Biochemist: How does a small protein grip a patch of helices and loops where greasy side chains mix with polar and charged ones? It has to cover the former without stranding the latter. Our target is a 3-hydroxyacyl-CoA dehydrogenase C-terminal domain-containing protein from Pseudomonadota, and the binder is a 63-residue minibinder built around five strands.

Target: MVVDSSAEALEIATKACKDAGKVPIQVKDVVGFAVNRMLFALWNEALRLVEEGACTPEDIDVGCKLGLGHPVGPFELMDLTSNTLNLQVGKILEDAYGDRFHPRPILKQVVAAGRAGRKVGRGWYKYDK

Starting binder: SYDTFEMGGFRVFQKDDENTTTIFFVSEETGKIWKYVFILDSENKFSFSIEEPTEEEKEEVLQ

Modelled complex:
């Protein structure tokens, strides 16, 4: 081990996180920040795949559930949080972190068409009222 | 109170407050519960977290 104050500080912090029984990235405040960006990075890539015609929203949702172990896929979740809100958050993240978070045209189109999500009866999917 | 519906093998319980959306996914097969919390406050600070449900919340969603 390299012996200096920054290496010792990192080791102590890592051990404290492991003693709490969680991976460090899962501590509430840190996990929330990192997961926010990763969630929207995943959503933007999912949206790009749909824009390219490579996958349907259904295919991606199944893939995330089976391949990543998520209880719900990204397009299902977008319809629960509202695509209007999802667009707002995308703009906030673009302002903070740059063009990789630029809201995808397909998301803007869905919002402009009034397809806000489950609460209005349609989003990426159609819902019974 | 919760808006309750089914989605992909889950019973879903959703509550939307002013700045916070809370969603519980309860597996119909196993009874496992996921709790998702989304916050967008008046200063446009966004937060997403996955949390452990409280014992009270477990009672509410498991009946």

Structural biologist: Every structure and every binding outcome here is computed, not measured. Each variant modifies the binder and is compared with the baseline, the best design so far.

Biochemist: Take aspartate 3 to asparagine, aspartate 16 to glutamate and glutamate 51 to histidine. The aspartates form salt bridges with target Arg118 and Lys119, respectively; Glu51 has no lasting partner. Positive, negative or null for affinity?

Structural biologist: Strongly negative, the prediction says. Binder Glu16 keeps its bridge and His51 stays uninvolved, but Asn3 lets go of Arg118, and binder Tyr36 leaves target Pro71. The missing charge at position 3 is a plausible cause, though not an isolated one.

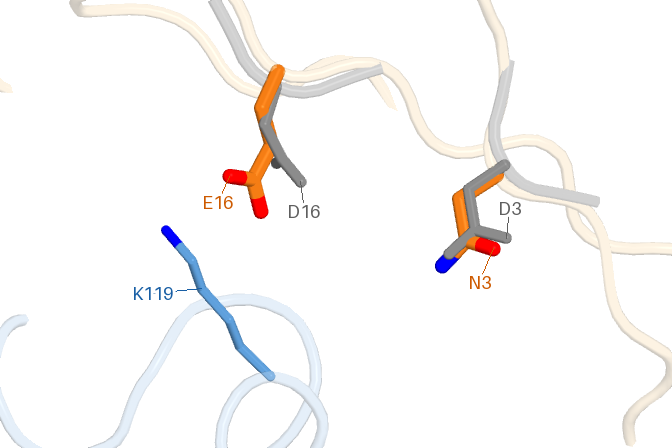
Aspartate 16 to glutamate and aspartate 3 to asparagine, with target Lys119 and the old binder overlaid on the new pose; old side chains are gray, new ones orange and target residues blue. Only one of the repeated predictions is pictured each time, with dashes for its possible hydrogen bonds; a bond that most other predictions lack is treated as absent in the text.

Biochemist: What happens to affinity with glycine 8 to serine and glutamate 43 to asparagine? Neither loop residue has a steady target contact.

Structural biologist: Predicted affinity rises, and this becomes the baseline. Binder Ser8 hydrogen-bonds to target Lys65 and Glu76, while Asn43 finds no partner. A hydroxyl can both accept and donate, which suits that charged pair, although the two changes share the credit.

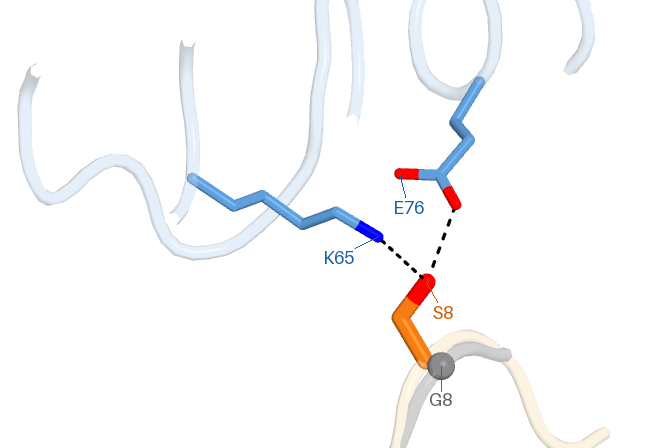
Glycine 8 to serine, with target Lys65 and Glu76.

Biochemist: Consider glutamine 14 to aspartate, aspartate 16 to glutamine and asparagine 44 to leucine. On the target, Gln14 hydrogen-bonds to Leu80's backbone, Asp16 pairs with Lys119, and Asn44 rests on Ile92. True or false: binding changes very little.

Structural biologist: False; predicted binding deteriorates sharply, and no reliable pose emerges. Moving the negative charge from position 16 to 14 may sacrifice both polar links.

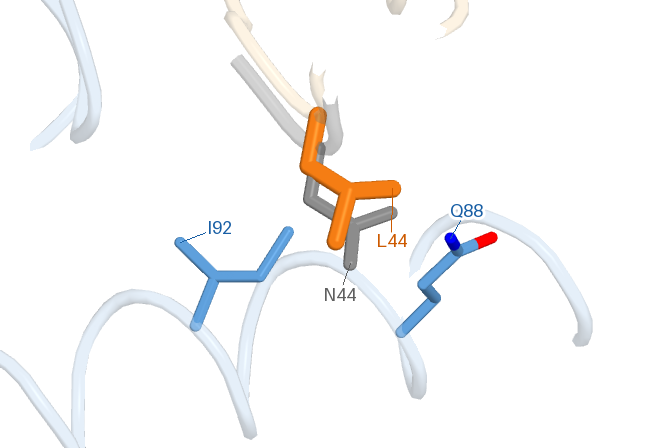
Asparagine 44 to leucine, with target Gln88 and Ile92.

Biochemist: Rate tryptophan 34 to arginine with lysine 45 to asparagine. Trp34 lies against target Pro71; Lys45 has no regular contact.

Structural biologist: Null, by prediction, so the baseline stays. Binder Arg34 still meets Pro71, perhaps through the hydrocarbon part of its side chain, and Asn45 remains unengaged.

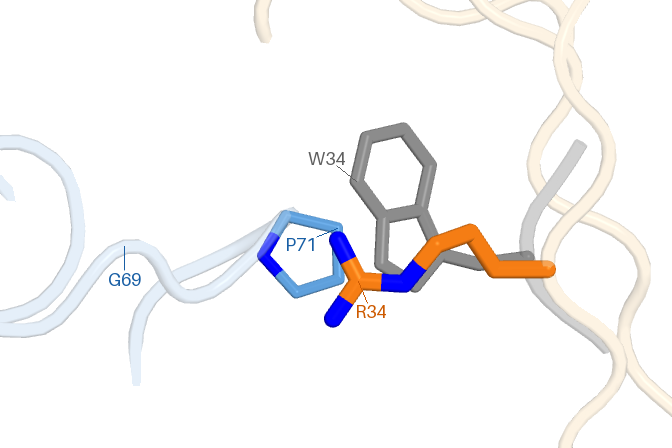
Tryptophan 34 to arginine, with target Gly69 and Pro71.

Biochemist: What about isoleucine 23 to phenylalanine and phenylalanine 48 to tyrosine? Ile23 touches target Leu80. Phe48 covers target Val35, Asn36 and Leu39, and its backbone hydrogen-bonds to Asn36.

Structural biologist: Modelled affinity falls steeply. Both keep their contacts, and Tyr48 also reaches target Leu77. But binder Gln14 trades Leu80's backbone for target Arg118, while binder Phe38 and Leu40 lose target Leu39 and Gln88, respectively. The added bulk may displace its neighbors.

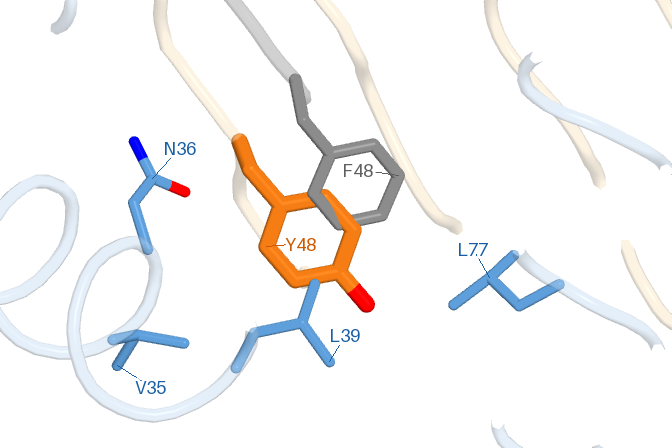
Phenylalanine 48 to tyrosine, with target Val35, Asn36, Leu39 and Leu77.

Biochemist: True or false: phenylalanine 48 to glutamine alone, at that same Val35, Asn36 and Leu39 patch, matters little.

Structural biologist: False; computed binding weakens. Gln48 adds a hydrogen bond to target Asn36's backbone but loses Val35, and the pose shifts. Binder Phe38 leaves target Leu39, and binder Phe46 leaves target Phe40. The polar bond apparently cannot replace the ring's fit.

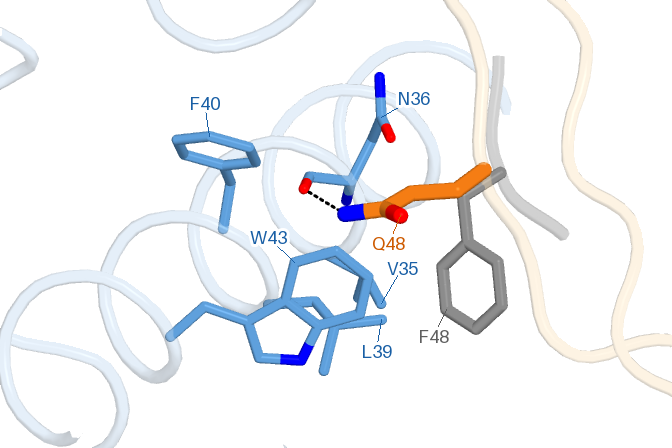
Phenylalanine 48 to glutamine, with target Val35, Asn36, Leu39, Phe40 and Trp43.

Biochemist: Rate glutamine 14 to methionine, at the residue that hydrogen-bonds to target Leu80's backbone.

Structural biologist: Heavily negative in the model. Met14 nestles against Leu80 but cannot donate that bond, and binder Asp3 loses its bridge to target Arg118. I infer that glutamine helps hold both polar links in place.

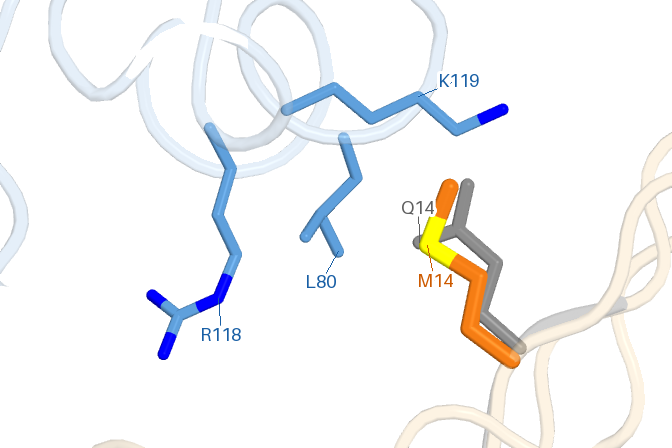
Glutamine 14 to methionine, with target Leu80, Arg118 and Lys119.

Biochemist: What follows from phenylalanine 5 to glutamine and phenylalanine 25 to methionine? Both rings touch target Leu80; Phe5 also meets target Arg118, and Phe25 target Val72.

Structural biologist: Predicted affinity plunges, with no trustworthy placement of the binder. Flexible chains probably cover Leu80 less well than rigid rings, though either change could be responsible.

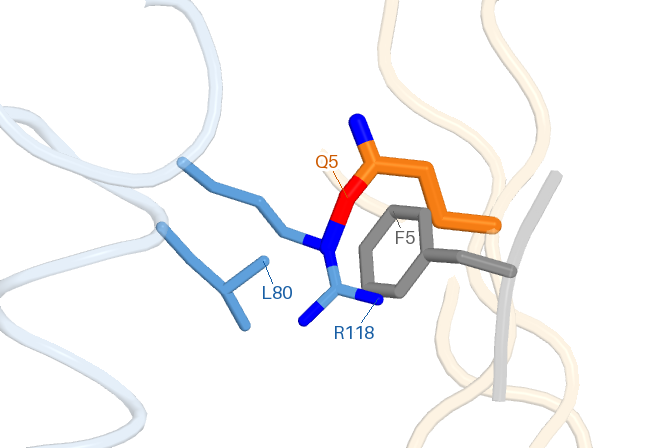
Phenylalanine 5 to glutamine, with target Leu80 and Arg118.

Biochemist: Try phenylalanine 10 to leucine, lysine 45 to asparagine and serine 47 to isoleucine. Phe10 sits on target Pro71, Lys45 has no steady partner, and Ser47 grazes target Asn36. True or false: binding hardly moves.

Structural biologist: False; predicted binding improves, and all three enter the baseline. Leu10 and Ile47 keep the old contacts, and Asn45 has none. Binder Met7, Ser8 and Phe25 now lean on target Tyr127, Lys65 and Pro71, respectively. A smaller residue 10 might allow closer seating, but no change is isolated.

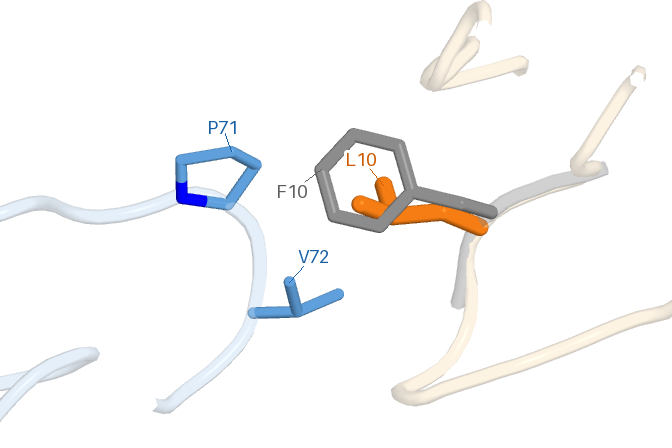
Phenylalanine 10 to leucine, with target Pro71 and Val72.

Biochemist: Rate aspartate 3 to tyrosine, methionine 7 to tryptophan and serine 8 to tyrosine. On the target, Asp3 pairs with Arg118, Met7 touches Val72, Glu76, Leu80 and Tyr127, and Ser8 bonds to Lys65 and Glu76.

Structural biologist: Very negative, most likely; the prediction gives no dependable pose. These large rings may crowd the interface, and the charge facing Arg118 is gone.

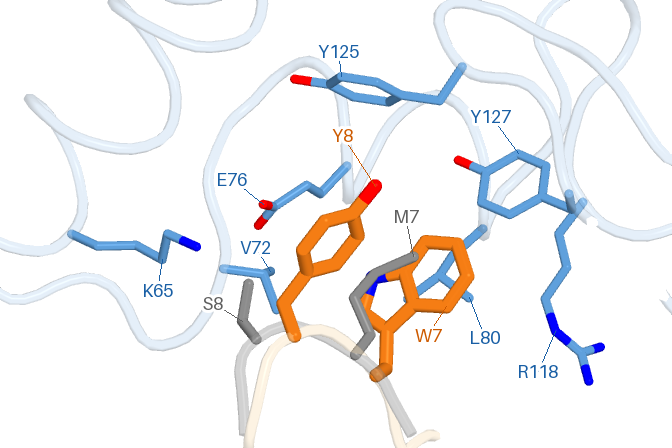
Methionine 7 to tryptophan and serine 8 to tyrosine, with target Lys65, Val72, Glu76, Leu80 and Tyr127.

Biochemist: What happens with phenylalanine 25 to tyrosine, phenylalanine 38 to tryptophan and phenylalanine 48 to valine? Their target partners are Pro71, Val72 and Leu80 for Phe25; Leu39, Leu77 and Thr81 for Phe38; and Val35, Asn36 and Leu39 for Phe48.

Structural biologist: Expected affinity drops a long way, and the binding arrangement becomes uncertain. All three remain largely hydrophobic, so shape may matter as much as greasiness.

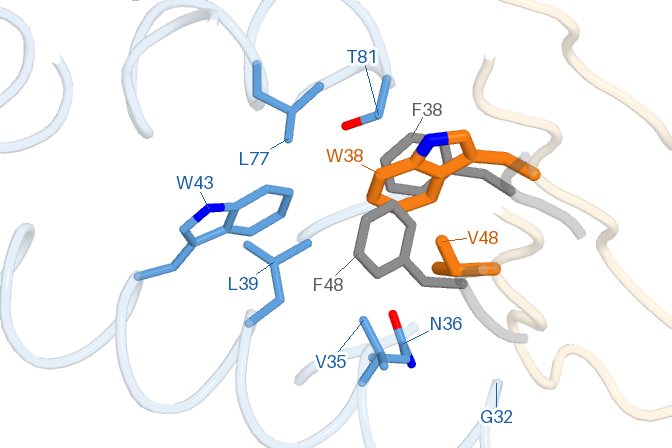
Phenylalanine 38 to tryptophan and phenylalanine 48 to valine, with target Val35, Asn36, Leu39, Leu77 and Thr81.

Biochemist: Take glutamine 14 to lysine, aspartate 16 to glutamate and tyrosine 36 to tryptophan. The originals contact the target at Leu80's backbone, at Lys119, and at Pro71 and Leu77, respectively. True or false: little changes.

Structural biologist: False; modelled binding is far weaker. Those contacts survive, and Trp36 adds target Val72. Despite other small gains, binder Asp3, Met7 and Leu40 lose target Arg118, Tyr127 and Leu85, respectively. Keeping a donor at position 14 seems insufficient here.

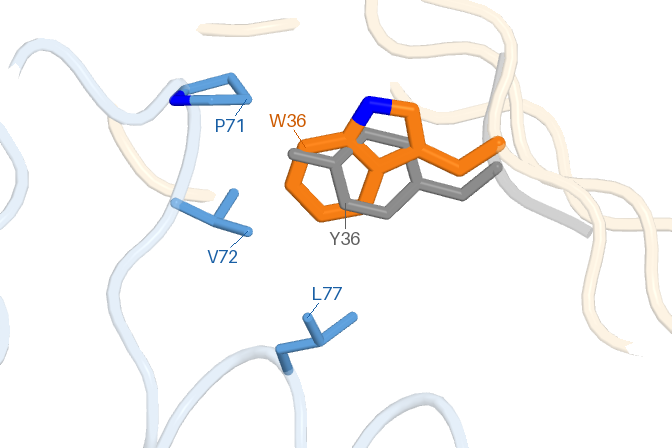
Tyrosine 36 to tryptophan, with target Pro71, Val72 and Leu77.

Biochemist: Rate phenylalanine 38 to asparagine alone. That ring sits among target Leu39, Leu77 and Thr81.

Structural biologist: Strongly negative, as computed. Asn38 only brushes target Thr81 and Leu85. Binder Phe25 loses target Pro71, and binder Ser8 no longer presses against target Lys65. A short polar side chain probably leaves this hydrophobic spot unfilled.

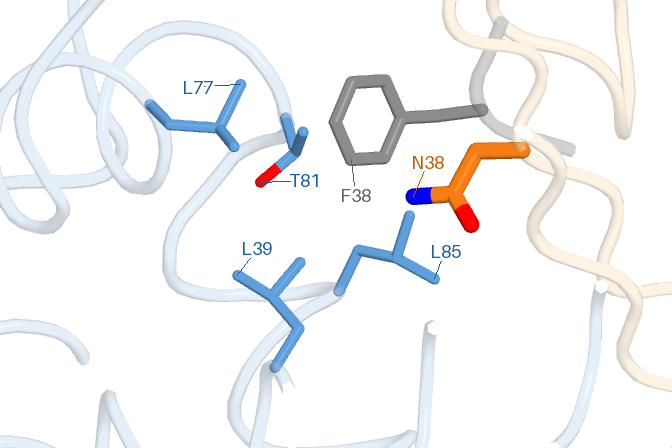
Phenylalanine 38 to asparagine, with target Leu39, Leu77, Thr81 and Leu85.

Biochemist: What does leucine 40 to phenylalanine do? Leu40 rests against target Leu85 and Gln88.

Structural biologist: Predicted affinity holds steady, and the baseline keeps leucine. Phe40 retains only Leu85, while binder Asn45, Phe46 and Ile47 pick up target Phe33, Leu85 and Gly32, respectively. Gains and losses may cancel.

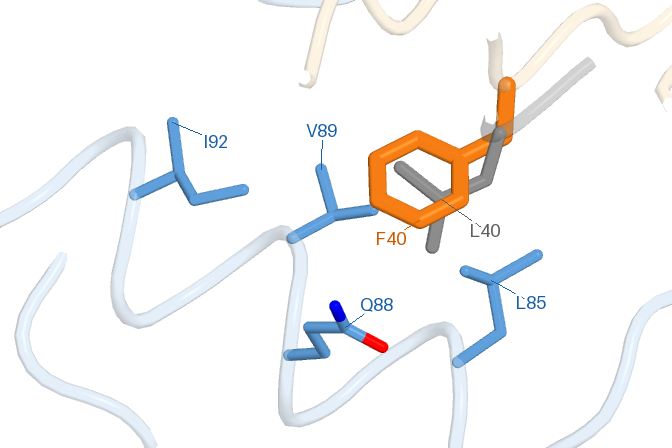
Leucine 40 to phenylalanine, with target Leu85, Gln88, Val89 and Ile92.

Biochemist: Consider glutamine 14 to phenylalanine, asparagine 44 to methionine and phenylalanine 48 to isoleucine. On the target, Gln14 bonds to Leu80's backbone, Asn44 meets Ile92, and Phe48 covers Val35, Asn36 and Leu39. True or false: the effect is minimal.

Structural biologist: False; predicted binding suffers badly. Phe14 and Met44 make only glancing contacts. Ile48 swaps target Val35 for Phe40 and loses the bond to Asn36. Binder Asp3 again releases target Arg118. Replacing Gln14 could explain much of this.

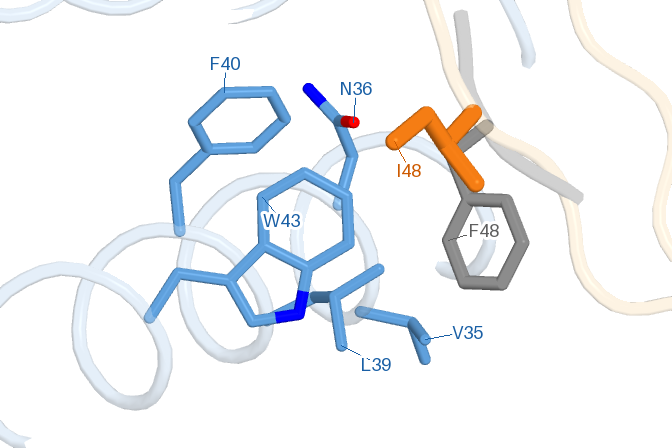
Phenylalanine 48 to isoleucine, with target Val35, Asn36, Leu39 and Phe40.

Biochemist: Rate leucine 10 to isoleucine, glutamine 14 to methionine and leucine 40 to phenylalanine. The originals touch the target at Pro71, at Leu80's backbone, and at Leu85 and Gln88, respectively.

Structural biologist: Decidedly negative in the prediction. Binder Phe40 adds target Val89, but Ile10 scarcely reaches Pro71, and Met14 touches Leu80 without bonding. Links to target Arg118, Tyr127 and Lys65 disappear. Met14 is the leading suspect, since it does harm alone whereas Phe40 alone is neutral.

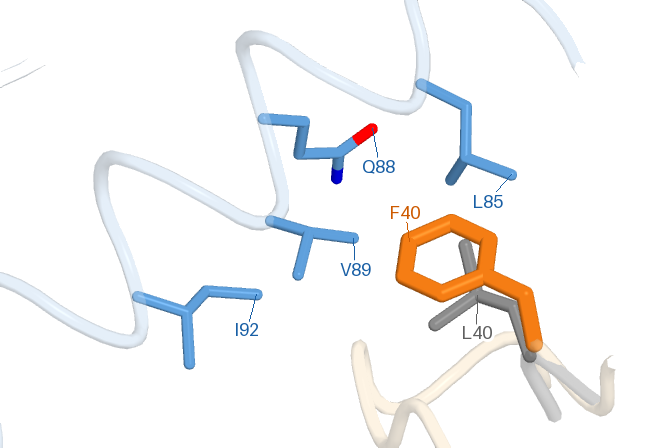
Leucine 40 to phenylalanine, with target Leu85, Gln88, Val89 and Ile92 and the old binder overlaid on the new pose.

Biochemist: What happens with isoleucine 47 to phenylalanine? Ile47 only skims target Asn36.

Structural biologist: Computed affinity is about level, so isoleucine stays. Phe47 merely grazes target Gly32 and Asn36, suggesting the ring finds little to bury.

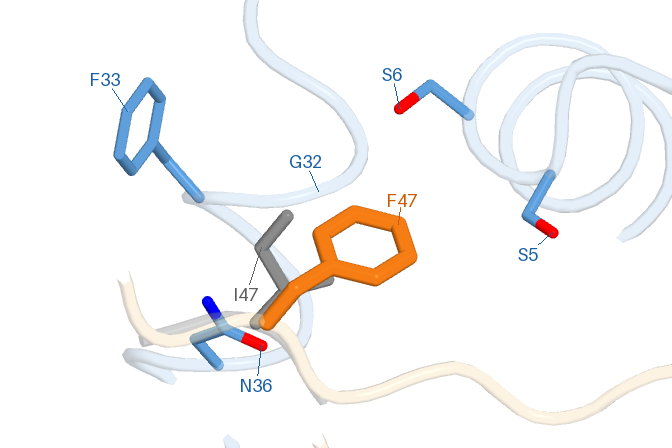
Isoleucine 47 to phenylalanine, with target Gly32, Phe33 and Asn36.

Biochemist: True or false: asparagine 44 to glycine, where the side chain lies on target Ile92, makes little difference.

Structural biologist: False; predicted binding improves, and the change is kept. Gly44 hardly touches target Val89 and Ile92, and binder Leu40 loses target Gln88. However, binder Asp41 and Asn45 now reach target Phe33, and Asn45 takes over Ile92. Glycine's small size and backbone freedom probably let its neighbors settle closer.

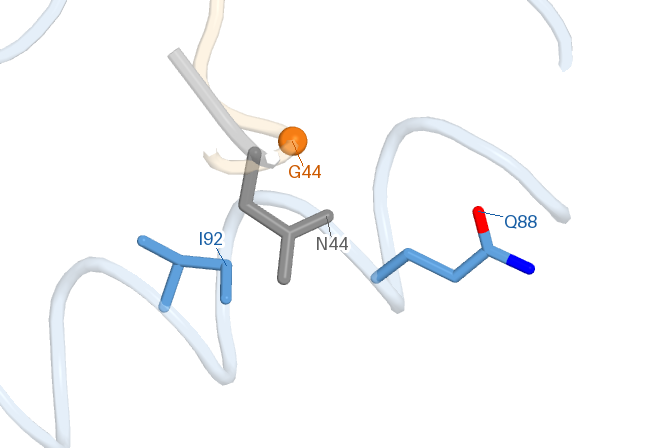
Asparagine 44 to glycine, with target Gln88 and Ile92.

Biochemist: Which design is best overall?

Structural biologist: That one, which carries Ser8, Leu10, Asn43, Gly44, Asn45 and Ile47. It is predicted to bind far better than the start, with a confidently modelled interface.

Final binder: SYDTFEMSGLRVFQKDDENTTTIFFVSEETGKIWKYVFILDSNGNFIFSIEEPTEEEKEEVLQ

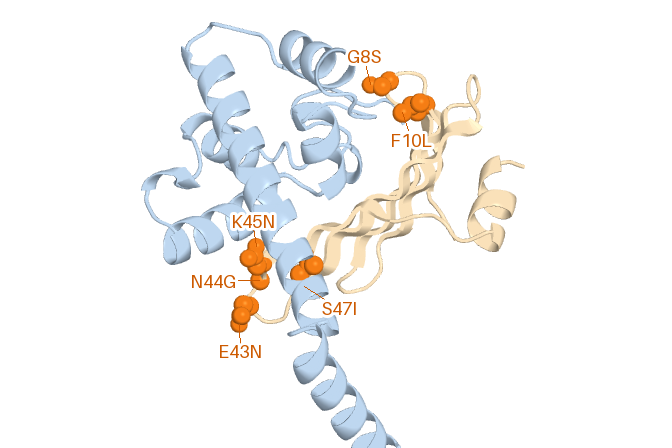
The whole final complex, with the target pale blue, the binder pale orange and side chains that differ from the start as orange spheres.

Biochemist: So what does this target want from a binder?

Structural biologist: The predictions favor a well-fitted hydrophobic face with polar anchors. Single changes support phenylalanine at binder positions 38 and 48, around target Leu39, and glutamine at 14, bonding to target Leu80's backbone. In the final model, binder Phe48 also bonds backbone to backbone with target Gly32, and binder Phe46 spans target Asn36, Phe40 and Val89.

Evidence from combined changes is less certain. It favors keeping binder Phe5, Met7, Ile23 and Phe25 around target Leu80, aspartates at 3 and 16 facing target Arg118 and Lys119, serine at 8 beside target Lys65 and Glu76, and leucine at 10 on target Pro71.

Glycine is preferred at binder position 44, while 34, 40 and 47 tolerate the alternatives tried. The predictions argue against polar replacements for the central rings, extra bulk in the fitted core, and trading Gln14's hydrogen bond for a greasy contact.